Interviewer: What is the target?

Designer: It is a DUF1844 domain-containing protein from Verrucomicrobiota, possibly just one domain of the full protein. The binder is a nanobody.

Interviewer: And the site?

Designer: It is a largely helical surface with an adjoining loop, mixing nonpolar side chains with polar and charged ones. Every structure and every change in binding we discuss is a computer model's prediction, with no measurement behind it.

Interviewer: The target sequence is: MPSADPRFNDFVLLQAQNAGLFLGQLPNPATGERSVNLRAARSVIDSLEMLEAKTAGNLTEIEQKLLGTALANLRPLYEKASHD

The starting nanobody is: QVQLVESGGGLVQTGGSLRLSCAASGRTFETHSMGWFRQAPGKEREFVSSITPFLGITFYANSVKGRFTISRDNAKNTVYLQMNSLKAEDTAVYYCAARELGNFRLEEPDSYAYWGQGTQVTVSS

How do they meet?

Designer: Numbering runs sequentially along each chain, with no antibody scheme. In the binder's CDR2, Phe54 lies in a mostly nonpolar hollow formed by target Ala16, Gly20, Gln25, Leu26, Leu74 and Leu77. Nearby, binder Thr52 meets target Leu13, and Ile57 meets Leu66 and Thr69. CDR1 reaches the target's loop at Pro27, while CDR3 lies against Asp10, Leu13 and Gln17. Each variant is compared with the baseline, the best design up to that point.

Interviewer: What does mutating Leu55 to Phe in CDR2 do?

Designer: Predicted affinity decreases sharply. Leu55 rests against target Ala70 and Asn73, whereas the variant has no reliable docked position. A rigid ring may be too bulky against that helix, though there are no new contacts to confirm it. Leu55 stays.

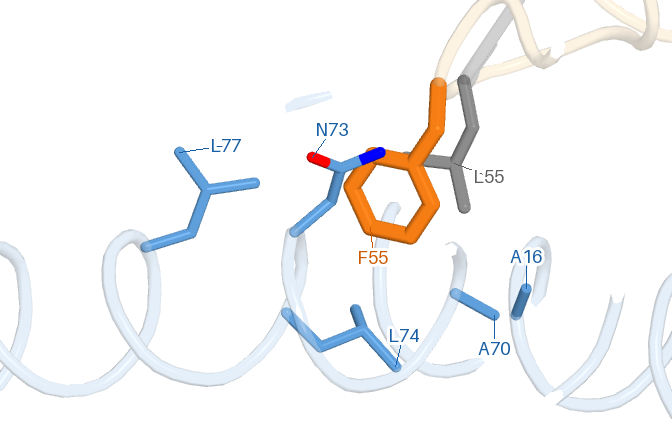
Leu55 to Phe near target Ala70, Asn73 and Leu74, with the old side chain gray, the new one orange and target residues blue, as in all the close-ups. The close-ups each come from a single predicted structure, whose polar contacts are dashed; the text goes by what most predictions agree on, which may be fewer bonds.

Interviewer: What about Arg99 to Ala together with Leu101 to Phe, both in CDR3?

Designer: The pair is predicted to strengthen binding. Position 99 has no stable contact with the target as either residue. Leu101 touches target Gln17, and Phe101 keeps that contact while reaching Leu21 and Pro29. A broad ring plausibly suits those nonpolar surfaces, but the mutations arrive together, so neither can take the credit alone. Both enter the baseline.

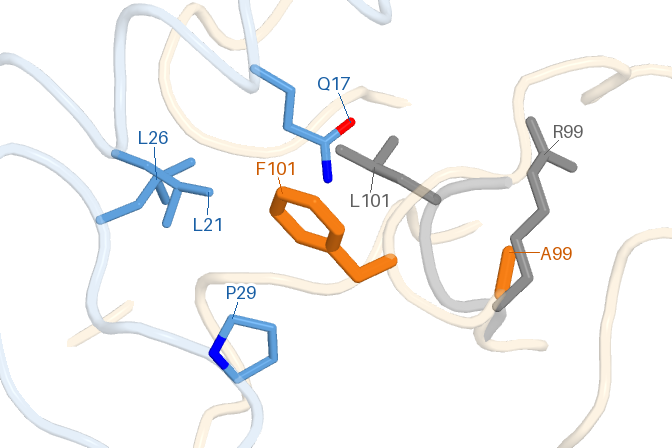
Leu101 to Phe and Arg99 to Ala, with the old binder laid onto the new pose near target Gln17, Leu21, Leu26 and Pro29.

Interviewer: And if that Phe101 goes to Tyr?

Designer: Predicted affinity is essentially unchanged. The ring still lies on target Gln17 and Pro29, and it gains a hydrogen bond to Asn18 while losing contact with Leu21. The polar gain may simply offset the nonpolar loss. The baseline keeps Phe101.

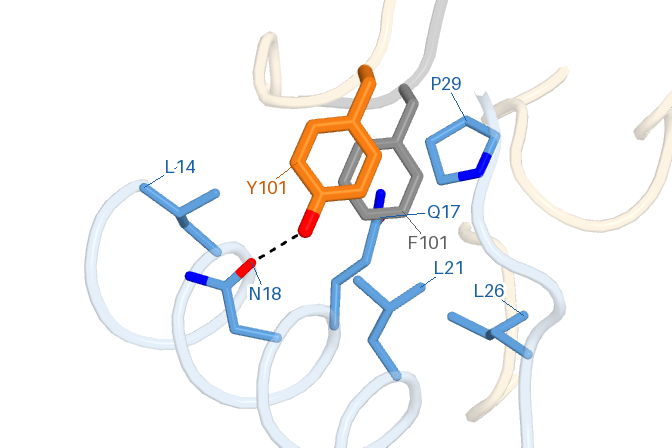
Phe101 to Tyr beside target Gln17, Asn18, Leu21 and Pro29.

Interviewer: Suppose Phe54 to Tyr in CDR2 is combined with Phe101 to Tyr.

Designer: That is predicted to weaken binding greatly. The model cannot place the variant with confidence, so neither tyrosine has contacts to interpret. Since Tyr101 alone makes little difference, suspicion falls on Tyr54. Its hydroxyl may be crowded, or buried without a partner, in the hollow by target Leu74 and Leu77. Neither mutation is kept.

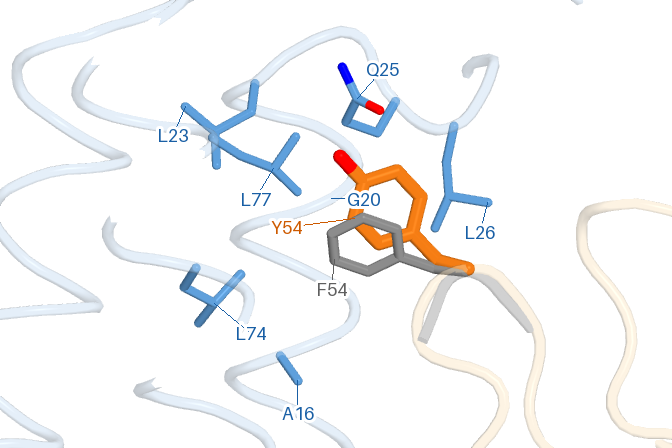
Phe54 to Tyr, with the variant laid onto the earlier pose among target Ala16, Gly20, Leu26, Leu74 and Leu77.

Interviewer: How does Phe54 to Ser fare?

Designer: Again there is a large drop in predicted affinity, and no dependable pose. Serine is small and polar, so it presumably offers little to the target leucines that surround the phenyl ring. Phe54 remains.

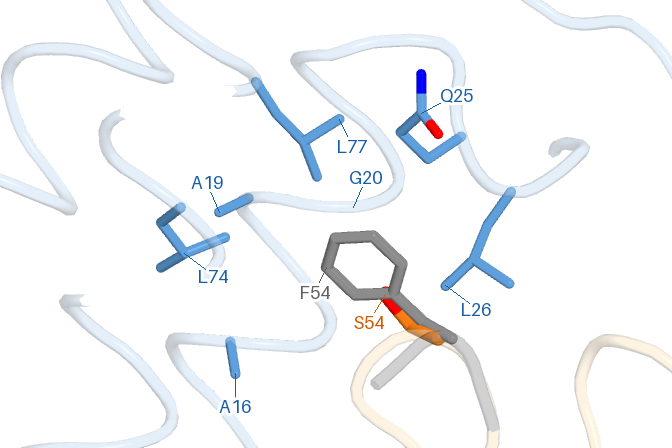
Phe54 to Ser, with the variant laid onto the earlier pose near target Ala16, Gly20, Leu26, Leu74 and Leu77.

Interviewer: Back in CDR3, what comes of Phe104 to Trp?

Designer: Predicted affinity decreases. Phe104 lies along target Asp10, Leu13, Leu14 and Gln17. Trp104 holds on to Asp10 and meets Phe11 but leaves the others, while binder Ile57 picks up Leu13. The larger ring seems to settle differently on the helix, without enough in return, and it is not adopted.

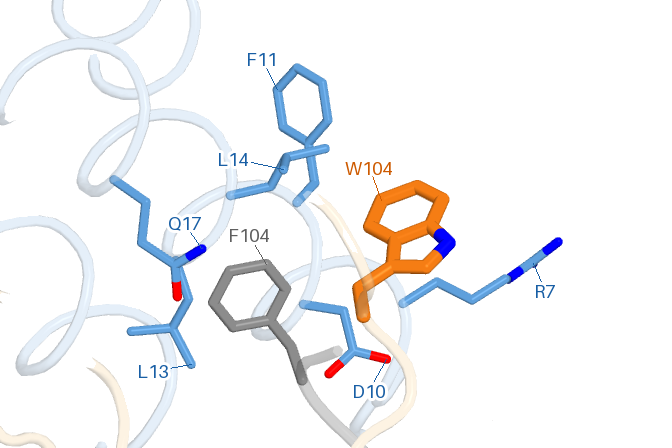
Phe104 to Trp beside target Asp10, Phe11, Leu13, Leu14 and Gln17.

Interviewer: What happens with Phe59 to Leu, at the end of CDR2?

Designer: Modelled binding holds about level. Phe59 touches target Leu13, whereas Leu59 makes no lasting contact, and binder Phe104 also comes away from Asp10. Those contacts appear dispensable in this setting. With nothing gained, the baseline retains Phe59.

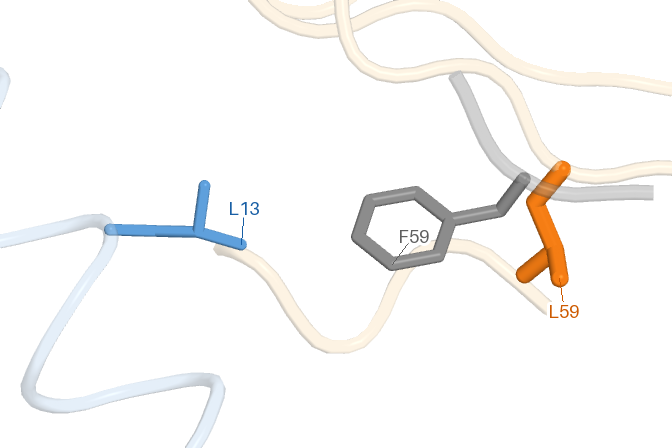
Phe59 to Leu near target Leu13.

Interviewer: In CDR1, what is the effect of Glu30 to Ser?

Designer: It is predicted to weaken binding. In the baseline, Glu30 rests on target Pro27 and forms a salt bridge with Arg34. Serine only grazes Leu26 and Pro27. Being short and uncharged, it cannot replace the ion pair, which probably accounts for much of the loss. Glu30 stays.

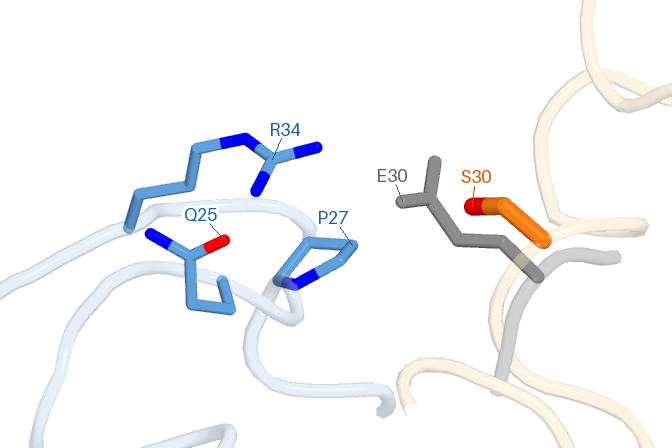
Glu30 to Ser near target Gln25, Pro27 and Arg34.

Interviewer: And Glu30 to Arg?

Designer: Predicted affinity falls steeply, and no trustworthy pose emerges. The mutation would put a positive charge where the glutamate pairs with target Arg34. Repulsion would explain why reversing the charge costs more than removing it. The baseline is unchanged.

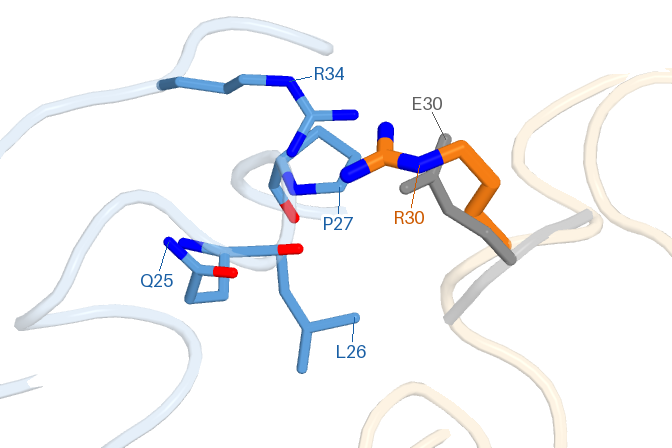
Glu30 to Arg, with the variant laid onto the earlier pose near target Leu26, Pro27 and Arg34.

Interviewer: How about Phe54 to Val?

Designer: The model predicts much weaker binding, and the docking becomes uncertain. Valine is nonpolar, so that property alone is evidently not enough for the hollow. Its branched shape may fit poorly between target Ala16, Gly20 and the leucines, or may disturb the binder's loop. It is not carried forward.

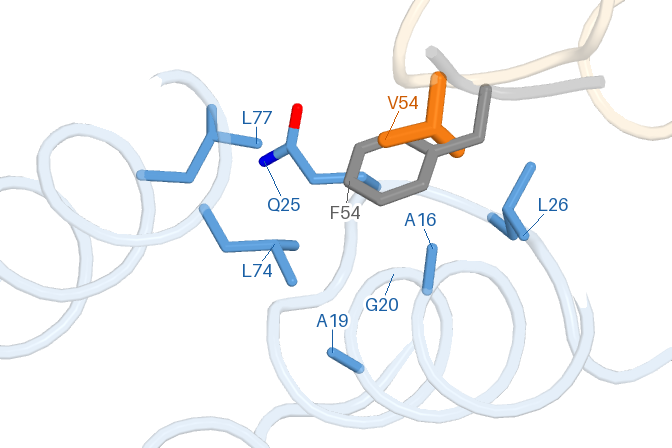
Phe54 to Val near target Ala16, Gly20, Leu26, Leu74 and Leu77.

Interviewer: What if Arg27 to Asn in CDR1 accompanies Phe54 to Met?

Designer: Together they cause a large decrease in predicted affinity. The nanobody adopts a different pose, with Met54 out of the hollow and against target Asp10, Leu13 and Leu14. Arg27 only brushes target Thr31, and Asn27 has no consistent contact. Flexible methionine may fail to hold CDR2 in place, although this variant cannot separate the two mutations. Both are dropped.

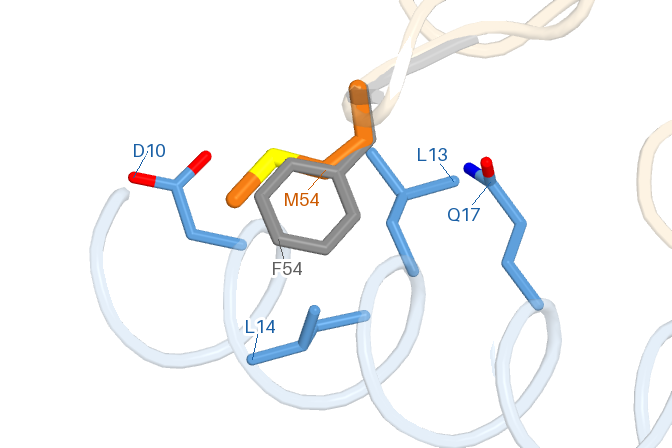
Phe54 to Met, with the old binder laid onto the new pose near target Asp10, Leu13, Leu14 and Gln17.

Interviewer: What does Phe104 to Arg do?

Designer: Predicted affinity increases. Arg104 gives up the ring's contacts with target Leu13, Leu14 and Gln17 and lies only against Asp10. Meanwhile, backbone hydrogen bonds appear from binder Gly102 to target Gln17 and from binder Arg105 to Asp10. A flexible, positive side chain may suit this acidic spot and let CDR3 settle better, though Arg104 itself shows no salt bridge. It joins the baseline.

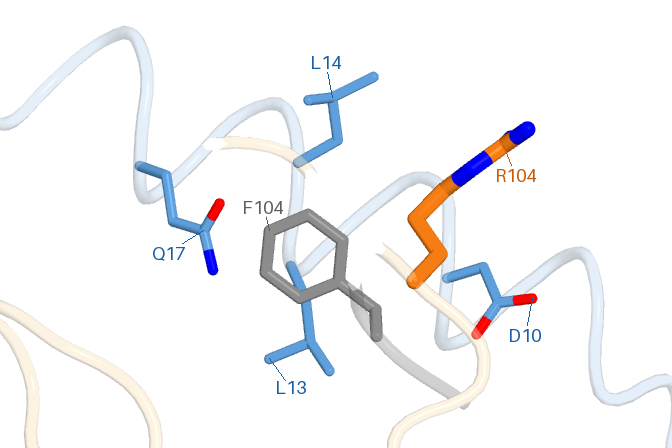
Phe104 to Arg beside target Asp10, Leu13, Leu14 and Gln17.

Interviewer: Take Phe59 to Val along with Phe101 to Leu.

Designer: This variant is predicted to weaken binding. Val59 loses target Leu13, while Leu101 touches Gln17, Leu21 and Pro29 just as the ring does. Losing the Leu13 contact costs little in the earlier Leu59 variant, which hints that leucine covers the patch at 101 less well. But valine is not tested alone, so the cause stays open. Both phenylalanines remain.

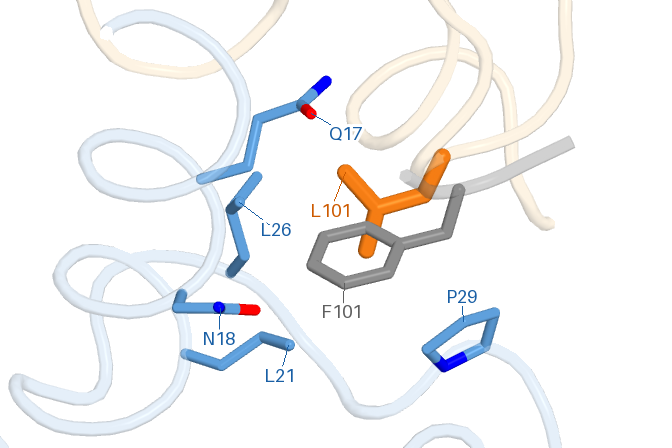
Phe101 to Leu near target Gln17, Leu21, Leu26 and Pro29.

Interviewer: What does Glu30 to Ser do now that the baseline has Arg104?

Designer: Predicted affinity decreases here too. The salt bridge to target Arg34 disappears, and serine only skims Leu26 and Pro27. The backbone hydrogen bond from binder Gly102 to target Gln17 is also lost, suggesting that the CDR1 contact helps steady the wider interface. Glu30 is retained.

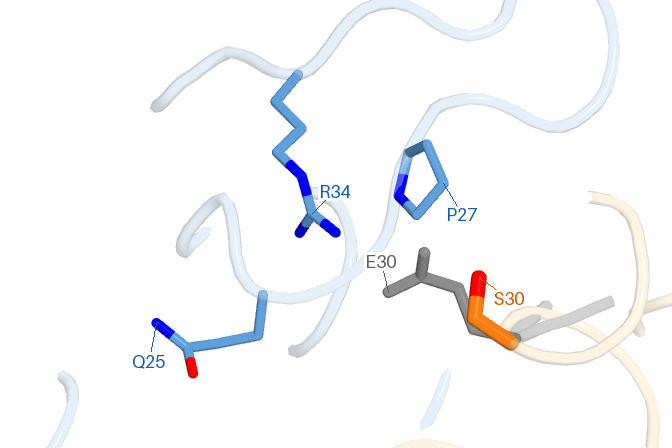
Glu30 to Ser in the Arg104 design, near target Gln25, Pro27 and Arg34.

Interviewer: Still in CDR1, what about His32 to Tyr?

Designer: That mutation is predicted to strengthen binding. Neither residue makes a persistent contact with the target, but the neighbouring binder Thr31 now meets target Pro29. Tyrosine may act indirectly by shaping CDR1, though the contacts do not establish how. Tyr32 becomes part of the baseline.

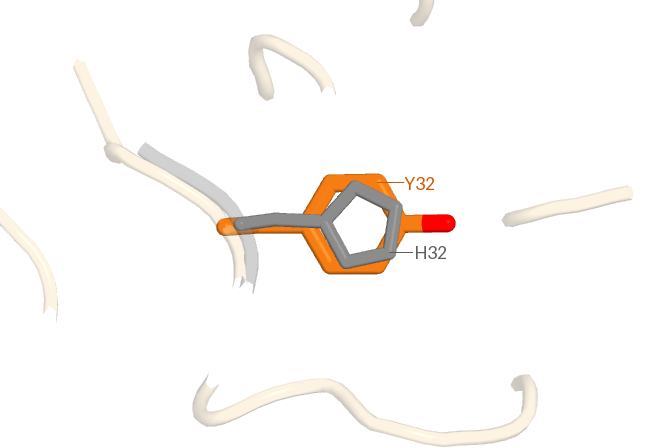
His32 to Tyr, with no target residue close enough to be drawn.

Interviewer: And Phe54 to Pro?

Designer: Predicted affinity stays about the same. Proline keeps only target Gly20 and Leu26 from the ring's contacts. Around it, binder Leu55 gains target Leu74 and Thr52 gains Gln17, while binder Pro53 leaves Gln17 and Arg105 stops resting against Asp10. Proline's rigid backbone may hold the loop so that its neighbours compensate. An aromatic ring is therefore not essential, at least on this baseline, but with no gain Phe54 stays.

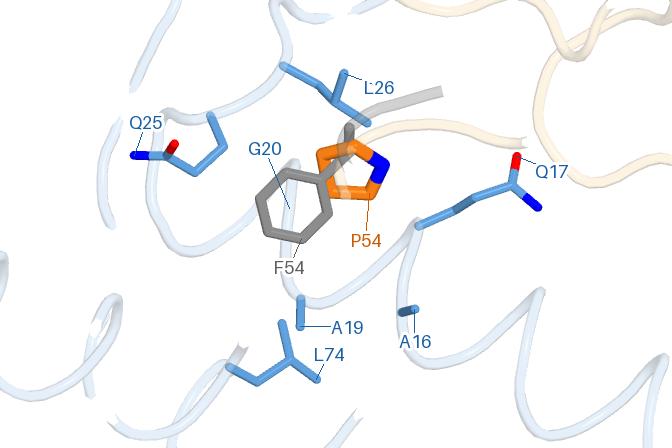
Phe54 to Pro among target Ala16, Gln17, Gly20, Leu26 and Leu74.

Interviewer: What results from Arg27 to Glu in CDR1 with Gly102 to Leu in CDR3?

Designer: The combination is predicted to weaken binding substantially. In the baseline, Arg27 lightly touches target Ala30, and Gly102 sits just against Leu14 and Gln17. Neither replacement keeps a stable contact, and binder Thr31 loses target Pro29. Leucine may crowd a turn that needs glycine, or the charge reversal may unsettle CDR1; the effects cannot be separated. Neither is kept.

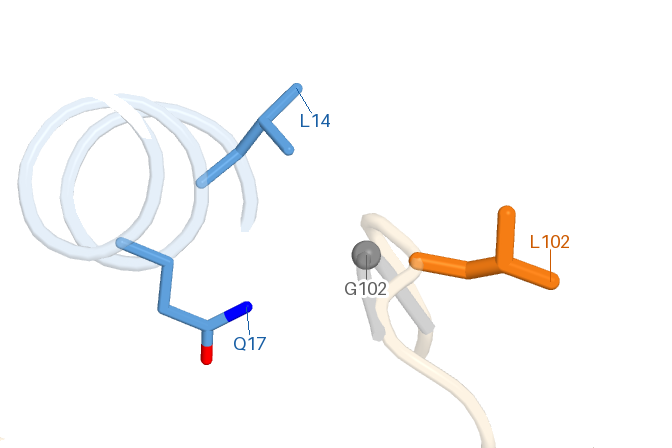
Gly102 to Leu near target Leu14 and Gln17.

Interviewer: Which design comes out best overall?

Designer: The one carrying His32 to Tyr, Arg99 to Ala, Leu101 to Phe and Phe104 to Arg. Its predicted affinity is far above that of the start, and its interface is modelled with confidence.

Its sequence is: QVQLVESGGGLVQTGGSLRLSCAASGRTFETYSMGWFRQAPGKEREFVSSITPFLGITFYANSVKGRFTISRDNAKNTVYLQMNSLKAEDTAVYYCAAAEFGNRRLEEPDSYAYWGQGTQVTVSS

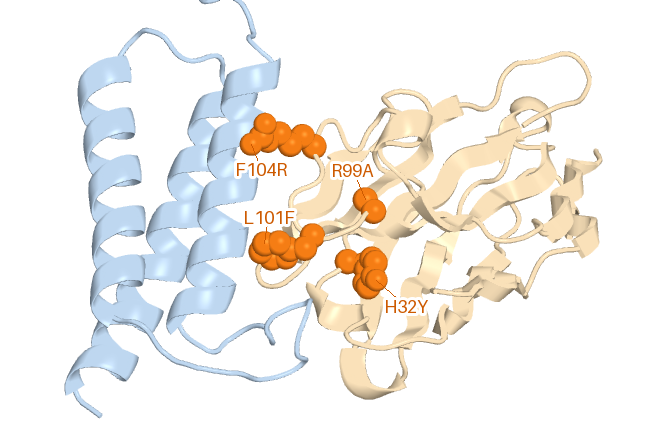
The whole final complex, with the target pale blue, the binder pale orange and the side chains that differ from the start as orange spheres.

Interviewer: So what does this target want from a binder?

Designer: The predictions favor a well-fitted nonpolar CDR2 with complementary charges on either side. Binder Phe54 fills the hollow by target Leu26, Leu74 and Leu77, with proline the only tolerated substitute among those tried, and Leu55 lies against Ala70 and Asn73. In CDR1, they favor acidic Glu30 opposite target Arg34, with Tyr32 apparently helping indirectly.

In CDR3, they favor Phe or Tyr at 101, in designs carrying Ala99, over target Gln17 and Pro29. They also favor arginine at 104 beside target Asp10, which forms both a salt bridge and a backbone hydrogen bond with binder Arg105 in the final model.

They argue against Ser or Val at 54, Phe at 55, Trp at 104, and removing or reversing the charge at 30. Tyr or Met at 54, replacing Arg27 and enlarging Gly102 also look risky, though those are seen only in combinations.